# Substitutions in a nanobody modelled against isopentenyl-diphosphate Delta-isomerase

## The covered surface

The binder covered an exposed strand of isopentenyl-diphosphate Delta-isomerase from a Magnetococcales bacterium, together with parts of the neighbouring strands, loops and a helix. This surface mixed charged and aromatic side chains with accessible backbone. The binder was a 125-residue nanobody (VHH).

Target sequence: MEYTHVLLVDQNDQPIGEEEKLAAHQKGLLHRAFSIVVYRQGHQGVEVLLQKRASEKYHCAGQWSNTCCSHPQANQPMESCLTSRLKFEMGITGQQFHFAEKFIYKQPCKGGLTEHEVDHVYLAPFQPSAINPNPNEVEDYTWQPLTKLLDDIPQNPQNYTPWLLDVMKITFNHLQKNNQLKTA

Starting nanobody sequence: QVQLVETGGGLVQTGGSLRLSCKASGRPFSEYHFGWFRQAPGKERDFVAKIGVIESGTTYADSVKGRFTISRDNASNMVYLLMNNLKPEDTAVYYCAALRYIIGYGLRPEEYDYWGQGTQVTVSS

A model of the two together, with the target as the first chain:
């Protein structure tokens, strides 16, 4: 289910109100968001699960993105939002989320919209689950070695959402700090 | 490694239909993206159709839209190309191709890691 309003925040990530989702993006208003990165250990190192945004979405359609991203609701715990949205978009369940970092970004998007978000990045080591994407939200997915992705985004930015590089760098740094980049 | 074997080619009259099959063996079929490409004599391999890991996630060359349908069956490890309303310009060797770690759009032959041997389709006037 698509949320209709976003939580507006100040520079310190403190709630200051709500706004209709499209209007907030048209006006470039700072609002809270989250990004989920599902990852696994592969033979060639850590792989992250990317989704390709459906061509019918109103912004960033057809671009590769982290596993799932959306907006929290003012009256719901973040973990409930993460669990609910990952199931809705990708049909993935049974994951545990670990907060990595938050960051602010502001970027124009296709269609005259602006992303202006305090993005809360959560990582989830993949626990076996079916992957059953909602075709209204997601047109494709792929596992991708993280290091190859970090190399490709700067060279082909048009293929990716504006926030993906920052989210992948946060993912890399978090996994590096916890010694999780090594193969088994 | 993935091995790909195409079948179903042959000779058909203009306006006819054929169904190409590609049997994929090896690594988990469900993680691969598949494409069909074709090569007419003296020409480069041209994109025909691709299918992502989601069955509805299909893309077609403009010259085949509305006539060709790509599909996949994860239970049998098969990829299909149903070709309807065939024209003489569809005459080519058709190749099945596979790619696991997609970065681009999957429209160029150099993006694909594994290829079948090809099957000939000839459309007579």
């Amino acid at each position: 289910m698509e949320y209709t309003h976003v939580l507006l925040v100040d520079q310190n990530d403190q709630p200051i109100g709500e706004e209709e989702k499209l209007a907030a993006h048209q006006k470039g208003l700072l609002h809270r968001a989250f990004s989920i990165v599902v990852y696994r250990q592969g033979h060639q190192g850590v792989e992250v699960l990317l989704q390709k945004r459906a061509s019918e979405k109103y912004h960033c359609a057809g671009q590769w993105s982290n596993t799932c991203c959306s907006h929290p609701q003012a009256n719901q715990p973040m973990e409930s939002c993460l669990t609910s949205r990952l199931k809705f978009e990708m049909g993935i369940t049974g994951q545990q989320f670990h907060f990595a970092e938050k960051f602010i970004y502001k970027q124009p998007c296709k269609g005259g919209l602006t992303e202006h978000e305090v993005d809360h990045v959560y990582l989830a080591p993949f626990q076996p689950s079916a992957i059953n994407p909602n075709p209204n939200e997601v047109e494709d997915y792929t596992w991708q070695p993280l290091t190859k992705l970090l190399d490709d985004i700067p060279q082909n930015p048009q293929n990716y959402t504006p926030w993906l590089l920052d989210v992948m760098k946060i993912t890399f740094n978090h996994l590096q700090k916890n010694n999780q980049l090594k193969t088994a | 490694q993935v091995q790909l074997v195409e079948t179903g080619g042959g000779l058909v009259q203009t306006g006819g239909s054929l169904r190409l099959s590609c049997k994929a063996s090896g690594r988990p079929f469900s993680e691969y993206h598949f494409g069909w490409f074709r090569q007419a004599p003296g020409k480069e391999r041209d994109f025909v159709a691709k299918i992502g890991v989601i069955e509805s996630g299909t893309t077609y060359a403009d010259s085949v839209k509305g006539r060709f349908t790509i599909s996949r069956d994860n239970a049998s490890n098969m990829v299909y190309l149903l070709m309807n309303n065939l024209k003489p310009e569809d005459t080519a060797v058709y190749y099945c191709a596979a790619l696991r770690y997609i970065i681009g759009y999957g429209l160029r032959p150099e993006e694909y890691d594994y290829w079948g041997q090809g099957t000939q389709v000839t459309v007579s006037s």

Residues are numbered sequentially along each chain, without an antibody numbering scheme. All structures were computed, and every effect on binding reflects a prediction of interface quality rather than a measurement.

Initially, the nanobody's CDR2 lay against target Pro133 and Val138 to Tyr141, while CDR3 followed the strand from Thr142 to Pro145 and reached Glu47, Trp64 and Asp152. CDR1 met target Arg40, Asp140, Tyr141 and Trp143. A script chose the substitutions, all in the nanobody, and each design was built on and compared with the current lead, beginning with the starting sequence.

## CDR3 and the surface around Gln144

In the predictions, G104Y/Y105D appeared to compromise binding. CDR3 Gly104 had only grazed the target, whereas Tyr104 hydrogen-bonded to target Asn156 and packed against Asn159. Asp105 kept only a faint contact with target Lys52, and binder Ile103 reached target Tyr160. The added contacts did not explain the decline.

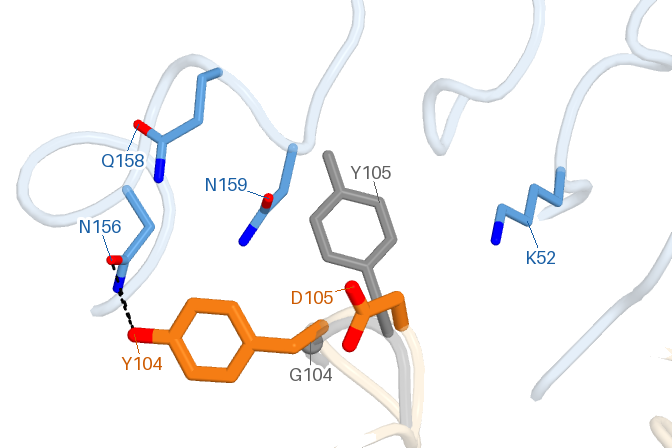
G104Y/Y105D near target Lys52, Asn156, Gln158 and Asn159, with old side chains in gray, new ones in orange and target residues in blue. Only one of the repeated predictions is pictured each time, with dashes for its possible hydrogen bonds; the discussion ignores those that don't recur across predictions.

Modelling indicated that I54Y/Y101L/Y105K greatly weakened the interface. The variant could not be placed reliably on the target. In the lead, CDR2 Ile54 had rested on target Pro133 and Val138 to Asp140, while CDR3 Tyr101 had hydrogen-bonded to Glu47 and covered Trp143 to Pro145. Leucine cannot make that side-chain bond, and tyrosine may have crowded position 54; position 105 had been peripheral.

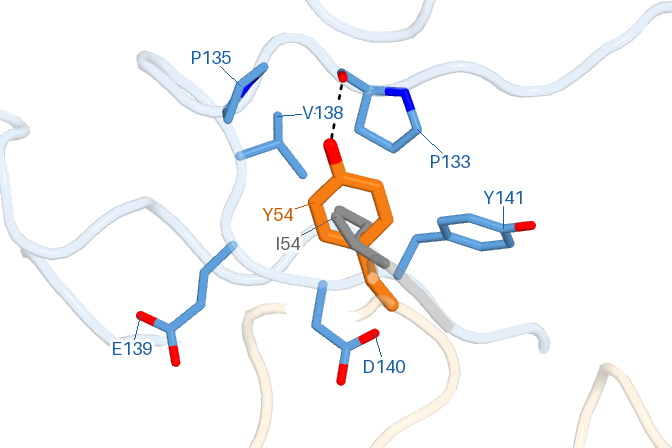
I54Y beside target Pro133, Pro135 and Val138 to Tyr141.

Predicted binding by the G57S/I103L/Y105S variant surpassed that of the current lead, which it replaced. CDR2 Ser57 packed against target Glu139 and Asp140, where glycine had offered almost nothing. Leu103 kept the contact with target Asp152 and added Gln144, while Ser105 made no lasting contact. The backbone of binder Ile54 also gained a hydrogen bond to Asp140. A closer fit at both ends of the strand may have contributed.

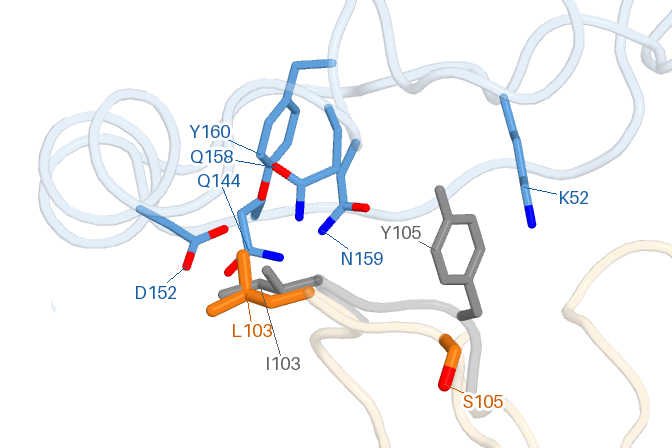
I103L/Y105S near target Lys52, Gln144, Asp152, Gln158, Asn159 and Tyr160.

V53T/Y101K was expected to leave the nanobody far less able to bind. No dependable complex emerged. CDR2 Val53 had packed on target Tyr141 while its backbone bonded to Asp140. Threonine made that nonpolar contact partly polar, and lysine replaced the ring of Tyr101 with a flexible, charged chain. Either could have been responsible.

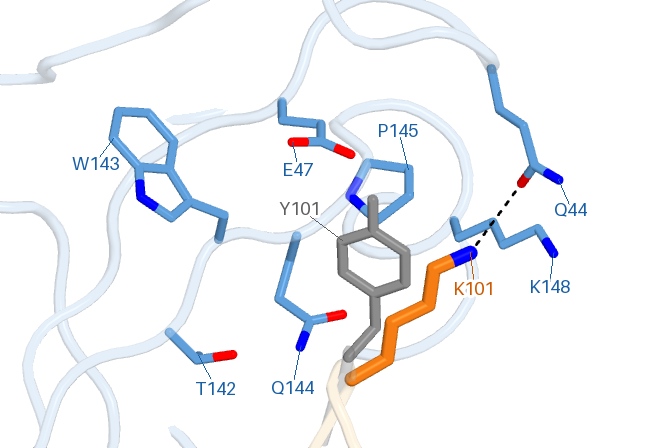
Y101K near target Glu47, Trp143, Gln144, Pro145 and Lys148.

I54V/Y101R/L103F weakened predicted binding. Val54 largely preserved the isoleucine contacts, but Arg101 kept only target Pro145 from the tyrosine's footprint and approached the like charge of Lys148. Phe103 lost target Gln144. Binder Arg100 gained a salt bridge to Glu47, while binder His33 lost its hydrogen bond to Asp140. Reduced packing and charge repulsion plausibly outweighed the gains.

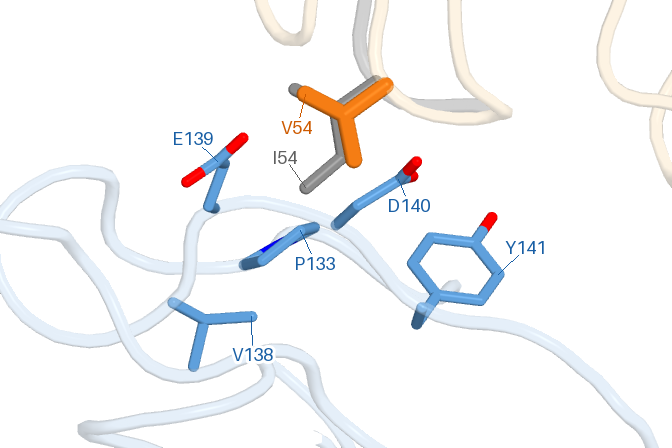
I54V against target Pro133 and Val138 to Tyr141.

By calculation, E31K/Y101L/I102T appeared to compromise binding severely. The binding geometry became uncertain. CDR1 Glu31 had formed a salt bridge with target Arg40, which lysine would be expected to repel. The variant also removed the Tyr101 ring and put a smaller, polar residue where Ile102 had packed on target Trp64 and Thr142.

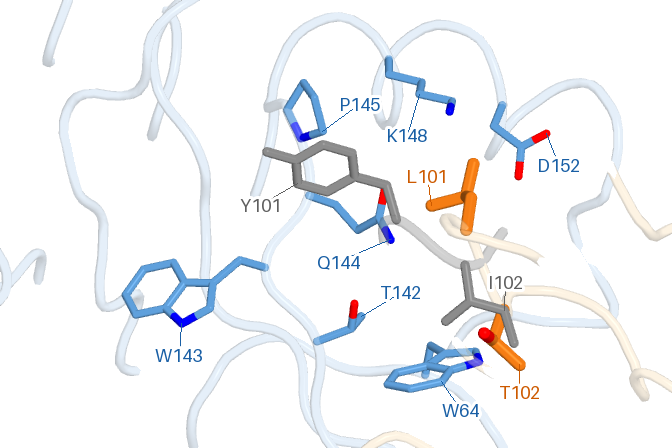
Y101L/I102T near target Trp64, Thr142 to Pro145, Lys148 and Asp152.

The model suggested that E31W/S57K/Y101Q weakened the interface sharply. It found no convincing arrangement of the pair. Tryptophan removed the charge partner of target Arg40, and glutamine lacked tyrosine's flat packing face. Lys57 might have complemented target Glu139 and Asp140, but any such benefit did not rescue the combination.

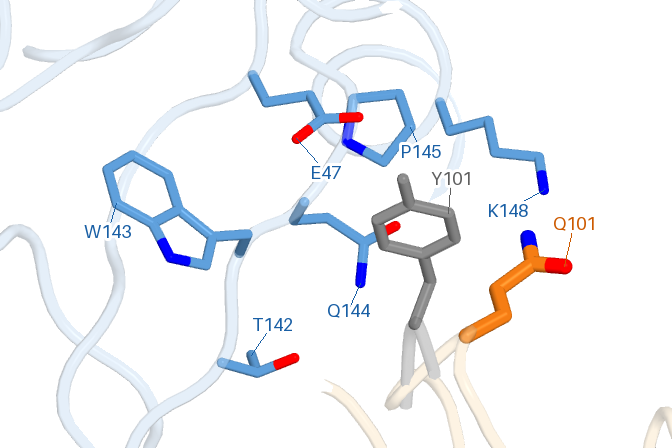
Y101Q laid onto the earlier design's pose, near target Glu47, Thr142 to Pro145 and Lys148.

## CDR2 and the surface around Asp140

Computed binding by the V53L/I54Y/S57H variant trailed far behind that of the current lead. Its position on the target was unresolved. All three substitutions enlarged residues that had lain against target Glu139 to Tyr141. Because the backbone at binder positions 53 and 54 had bonded to Asp140, extra bulk may have prevented the necessary close approach.

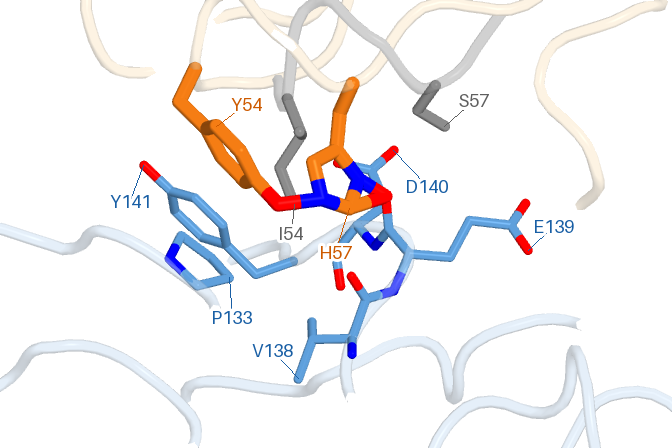
I54Y/S57H beside target Pro133 and Val138 to Tyr141.

The G52N/I54Y/R100Y variant was predicted to be much less able to bind. CDR2 Asn52 gained a hydrogen bond to target Asp140, which glycine had scarcely approached, but Tyr54 lost the backbone bond to that residue, and binder His33 lost its bond there too. CDR3 Tyr100 reached target His43 and Glu47 while giving up a backbone bond to Thr142. The new side-chain contacts seemed a poor exchange for the backbone bonds.

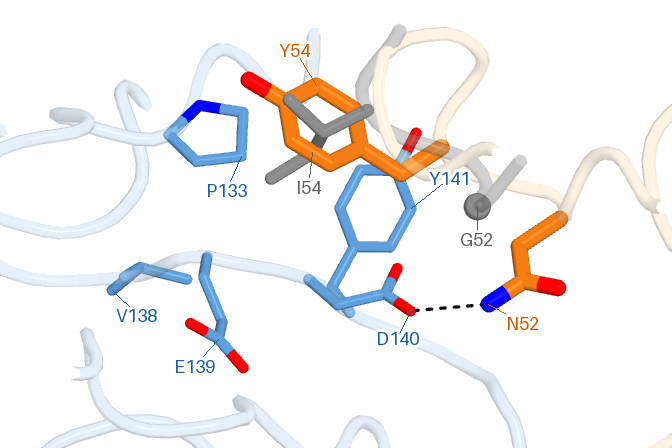
G52N/I54Y beside target Pro133 and Val138 to Tyr141.

H33M/G52S/S57E greatly reduced predicted binding. No credible complex was obtained. Methionine could not reproduce the hydrogen bond from CDR1 His33 to target Asp140, and serine added volume at position 52. Glu57 would have brought a negative charge toward target Glu139 and Asp140, a likely source of repulsion.

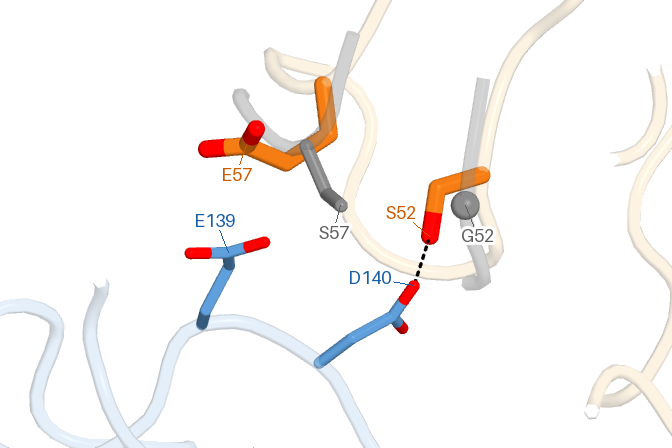
G52S/S57E near target Glu139 and Asp140.

According to the calculations, I54N/I102P appeared to boost binding, and this design became the current lead. Asn54 retained packing on target Pro133 and the backbone bond to Asp140, and added a hydrogen bond to the Glu139 backbone, which an isoleucine side chain cannot make. Pro102 lost target Trp64 but kept Thr142 and the backbone bond to Gln144, possibly stiffening CDR3. Binder His33, Ser57 and Leu103 gained hydrogen bonds to target Thr142, Glu139 and Asn159, respectively. The two substitutions' contributions could not be separated.

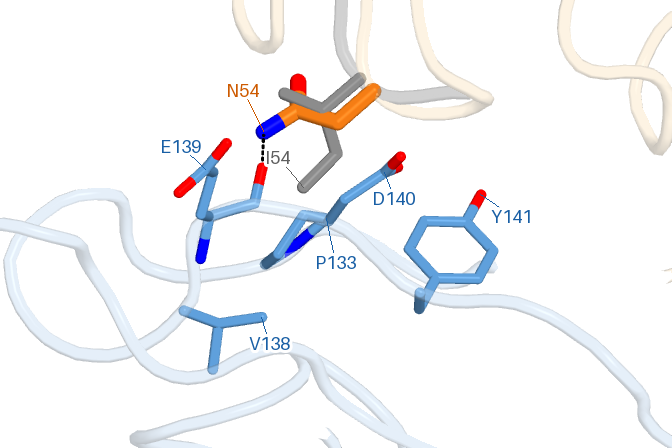
I54N against target Pro133 and Val138 to Tyr141.

## The flanks at Arg40, Glu47 and Trp64

Modelling indicated that E31D/V53A/L103I strengthened the interface, making this design the current lead. Asp31 kept the salt bridge to target Arg40 but left Trp143, and the smaller Ala53 preserved both valine contacts. Ile103, restored to its starting identity, moved from target Asp152 to pack among Trp64, Gln144, Asn159 and Tyr160, with a backbone bond to Trp64. Binder Arg100 gained a salt bridge to Glu47, while Tyr101 withdrew from Glu47 and Trp143. Since the starting isoleucine had not sat this way, its new fit probably depended on the surrounding substitutions.

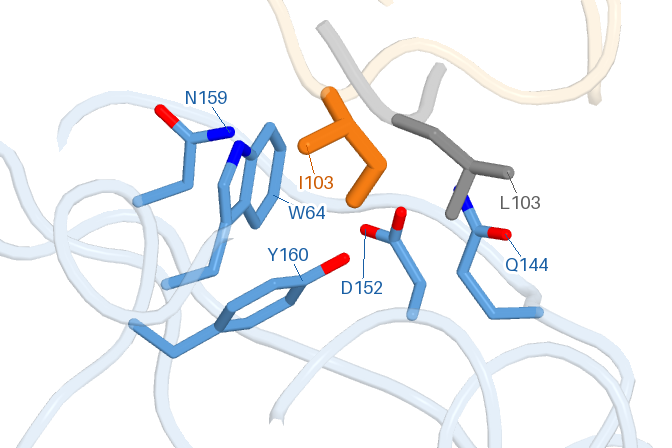
L103I among target Trp64, Gln144, Asp152, Asn159 and Tyr160.

Predicted binding by the D31W/G52K variant fell far short of that of the current lead. The model could not settle on a bound arrangement. Tryptophan again removed the salt bridge to target Arg40. Lys52 offered a charge complementary to Asp140, but its long side chain may not have fitted where glycine had been.

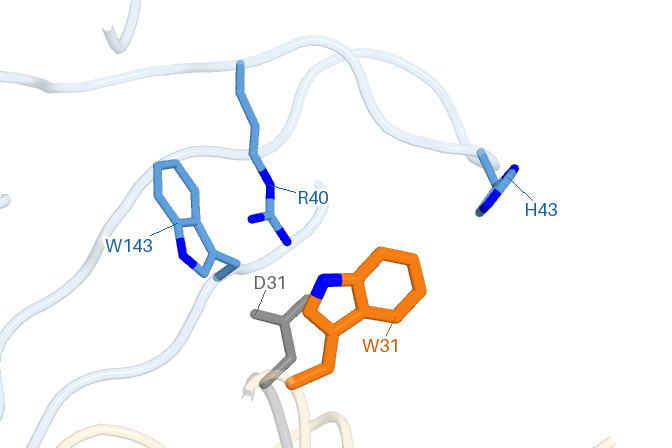
D31W laid onto the earlier design's pose, near target Arg40, His43 and Trp143.

The F34Y/R100E/Y101N variant was expected to bind about as well as the current lead, which was retained. CDR1 position 34 stayed out of contact. Glu100 lost the salt bridge to target Glu47 but relieved the like-charge approach to Arg40 and made a backbone bond to Gln144. Asn101 only brushed Gln144, and binder Pro102 and Ile103 lost their backbone bonds. Gains and losses may have offset each other, and Tyr101 was evidently replaceable in this setting.

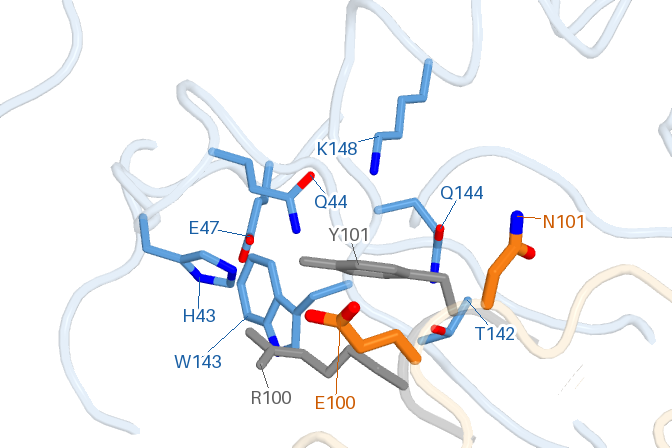
R100E/Y101N near target His43, Gln44, Glu47, Thr142 to Gln144 and Lys148.

G52S/A53M/Y101E markedly weakened computed binding. No trustworthy placement was found. Serine and methionine enlarged two small residues facing target Asp140 and Tyr141, consistent with crowding in CDR2. Glutamate also removed the ring that had covered target Gln144 and Pro145, so the cause remained ambiguous.

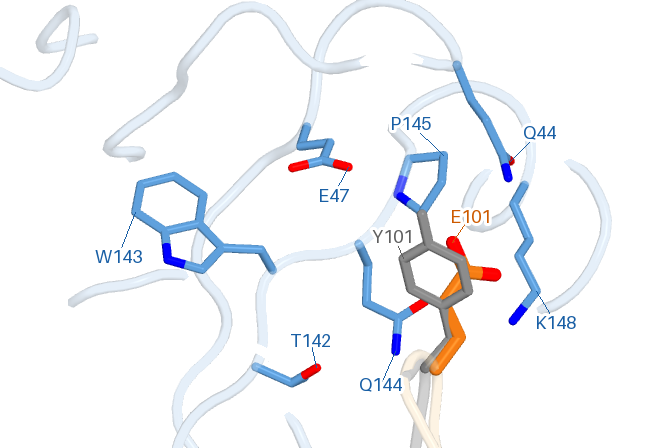
Y101E laid onto the earlier design's pose, near target Glu47, Thr142 to Pro145 and Lys148.

In the predictions, D31E/P102I appeared to impair binding. Both were reversions: Glu31 regained target Trp143, Ile102 regained Trp64, and Tyr101 recovered its packing on Glu47 and Trp143. However, binder Ile103 lost both its packing and its backbone bond at Trp64, and Arg100 lost its salt bridge. Proline at position 102 may therefore have left Trp64 accessible to its neighbour.

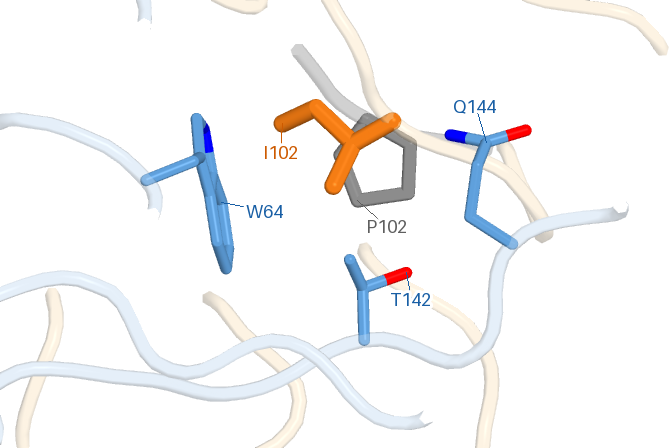
P102I beside target Trp64, Thr142 and Gln144.

The model suggested that N54S/Y101I/I103V weakened the interface. Ser54 kept its contacts with target Asp140 but lost Pro133, Tyr141 and the bond to the Glu139 backbone. Ile101 exchanged target Pro145 for Lys148, Val103 retained only Tyr160, and binder Pro102 lost its backbone bond to Gln144. The shorter side chains at positions 54 and 103 probably lacked the reach of those they replaced.

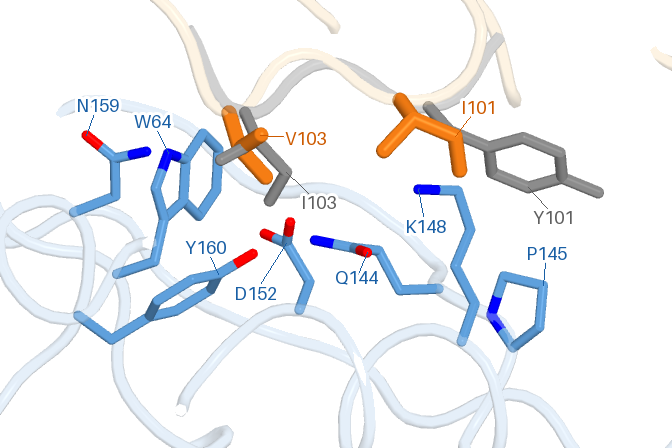
Y101I/I103V near target Trp64, Gln144, Pro145, Lys148, Asn159 and Tyr160.

## The interface as a whole

The best design was the lead produced by E31D/V53A/L103I, and it differed from the start by E31D/V53A/I54N/G57S/I102P/Y105S. Its interface was modelled with confidence, and its predicted binding was far better than that of the starting nanobody.

Final nanobody sequence: QVQLVETGGGLVQTGGSLRLSCKASGRPFSDYHFGWFRQAPGKERDFVAKIGANESSTTYADSVKGRFTISRDNASNMVYLLMNNLKPEDTAVYYCAALRYPIGSGLRPEEYDYWGQGTQVTVSS

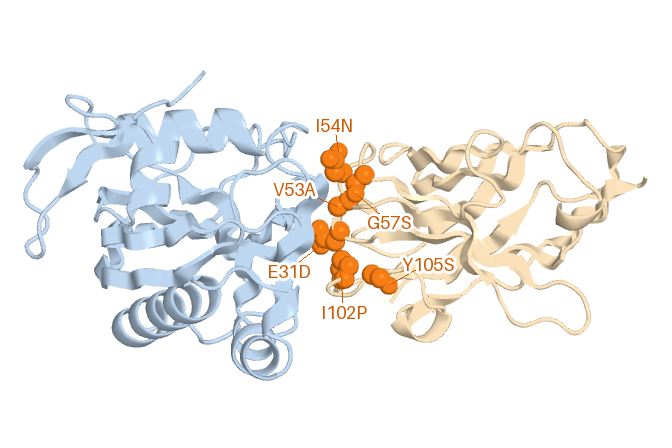
The final complex, with the target in pale blue, the binder in pale orange and side chains that differ from the start as orange spheres.

Because substitutions were always made in groups, the preferences at single positions are inferences. The predictions favored a compact CDR2 against target Glu139 to Tyr141: glycine at binder position 52, alanine at 53, and the small hydrogen-bonding residues asparagine and serine at 54 and 57. In CDR1, they favored an acidic residue at 31 opposite target Arg40, with His33 retained beside the strand.

In CDR3, the favored arrangement placed Pro102 against target Thr142 and Gln144, and Ile103 among Trp64, Gln144, Asn159 and Tyr160. Tyrosine was the safest choice at 101, although one combination tolerated asparagine there together with glutamate at 100. Position 105 needed no contact.

The predictions argued against any side chain at 52, bulky residues at 53, 54 or 57, loss of the negative charge at 31, and like charges brought toward target Glu139, Asp140 or Lys148. Overall, they favored side chains that let the nanobody's backbone stay close to target Asp140, Gln144 and Trp64.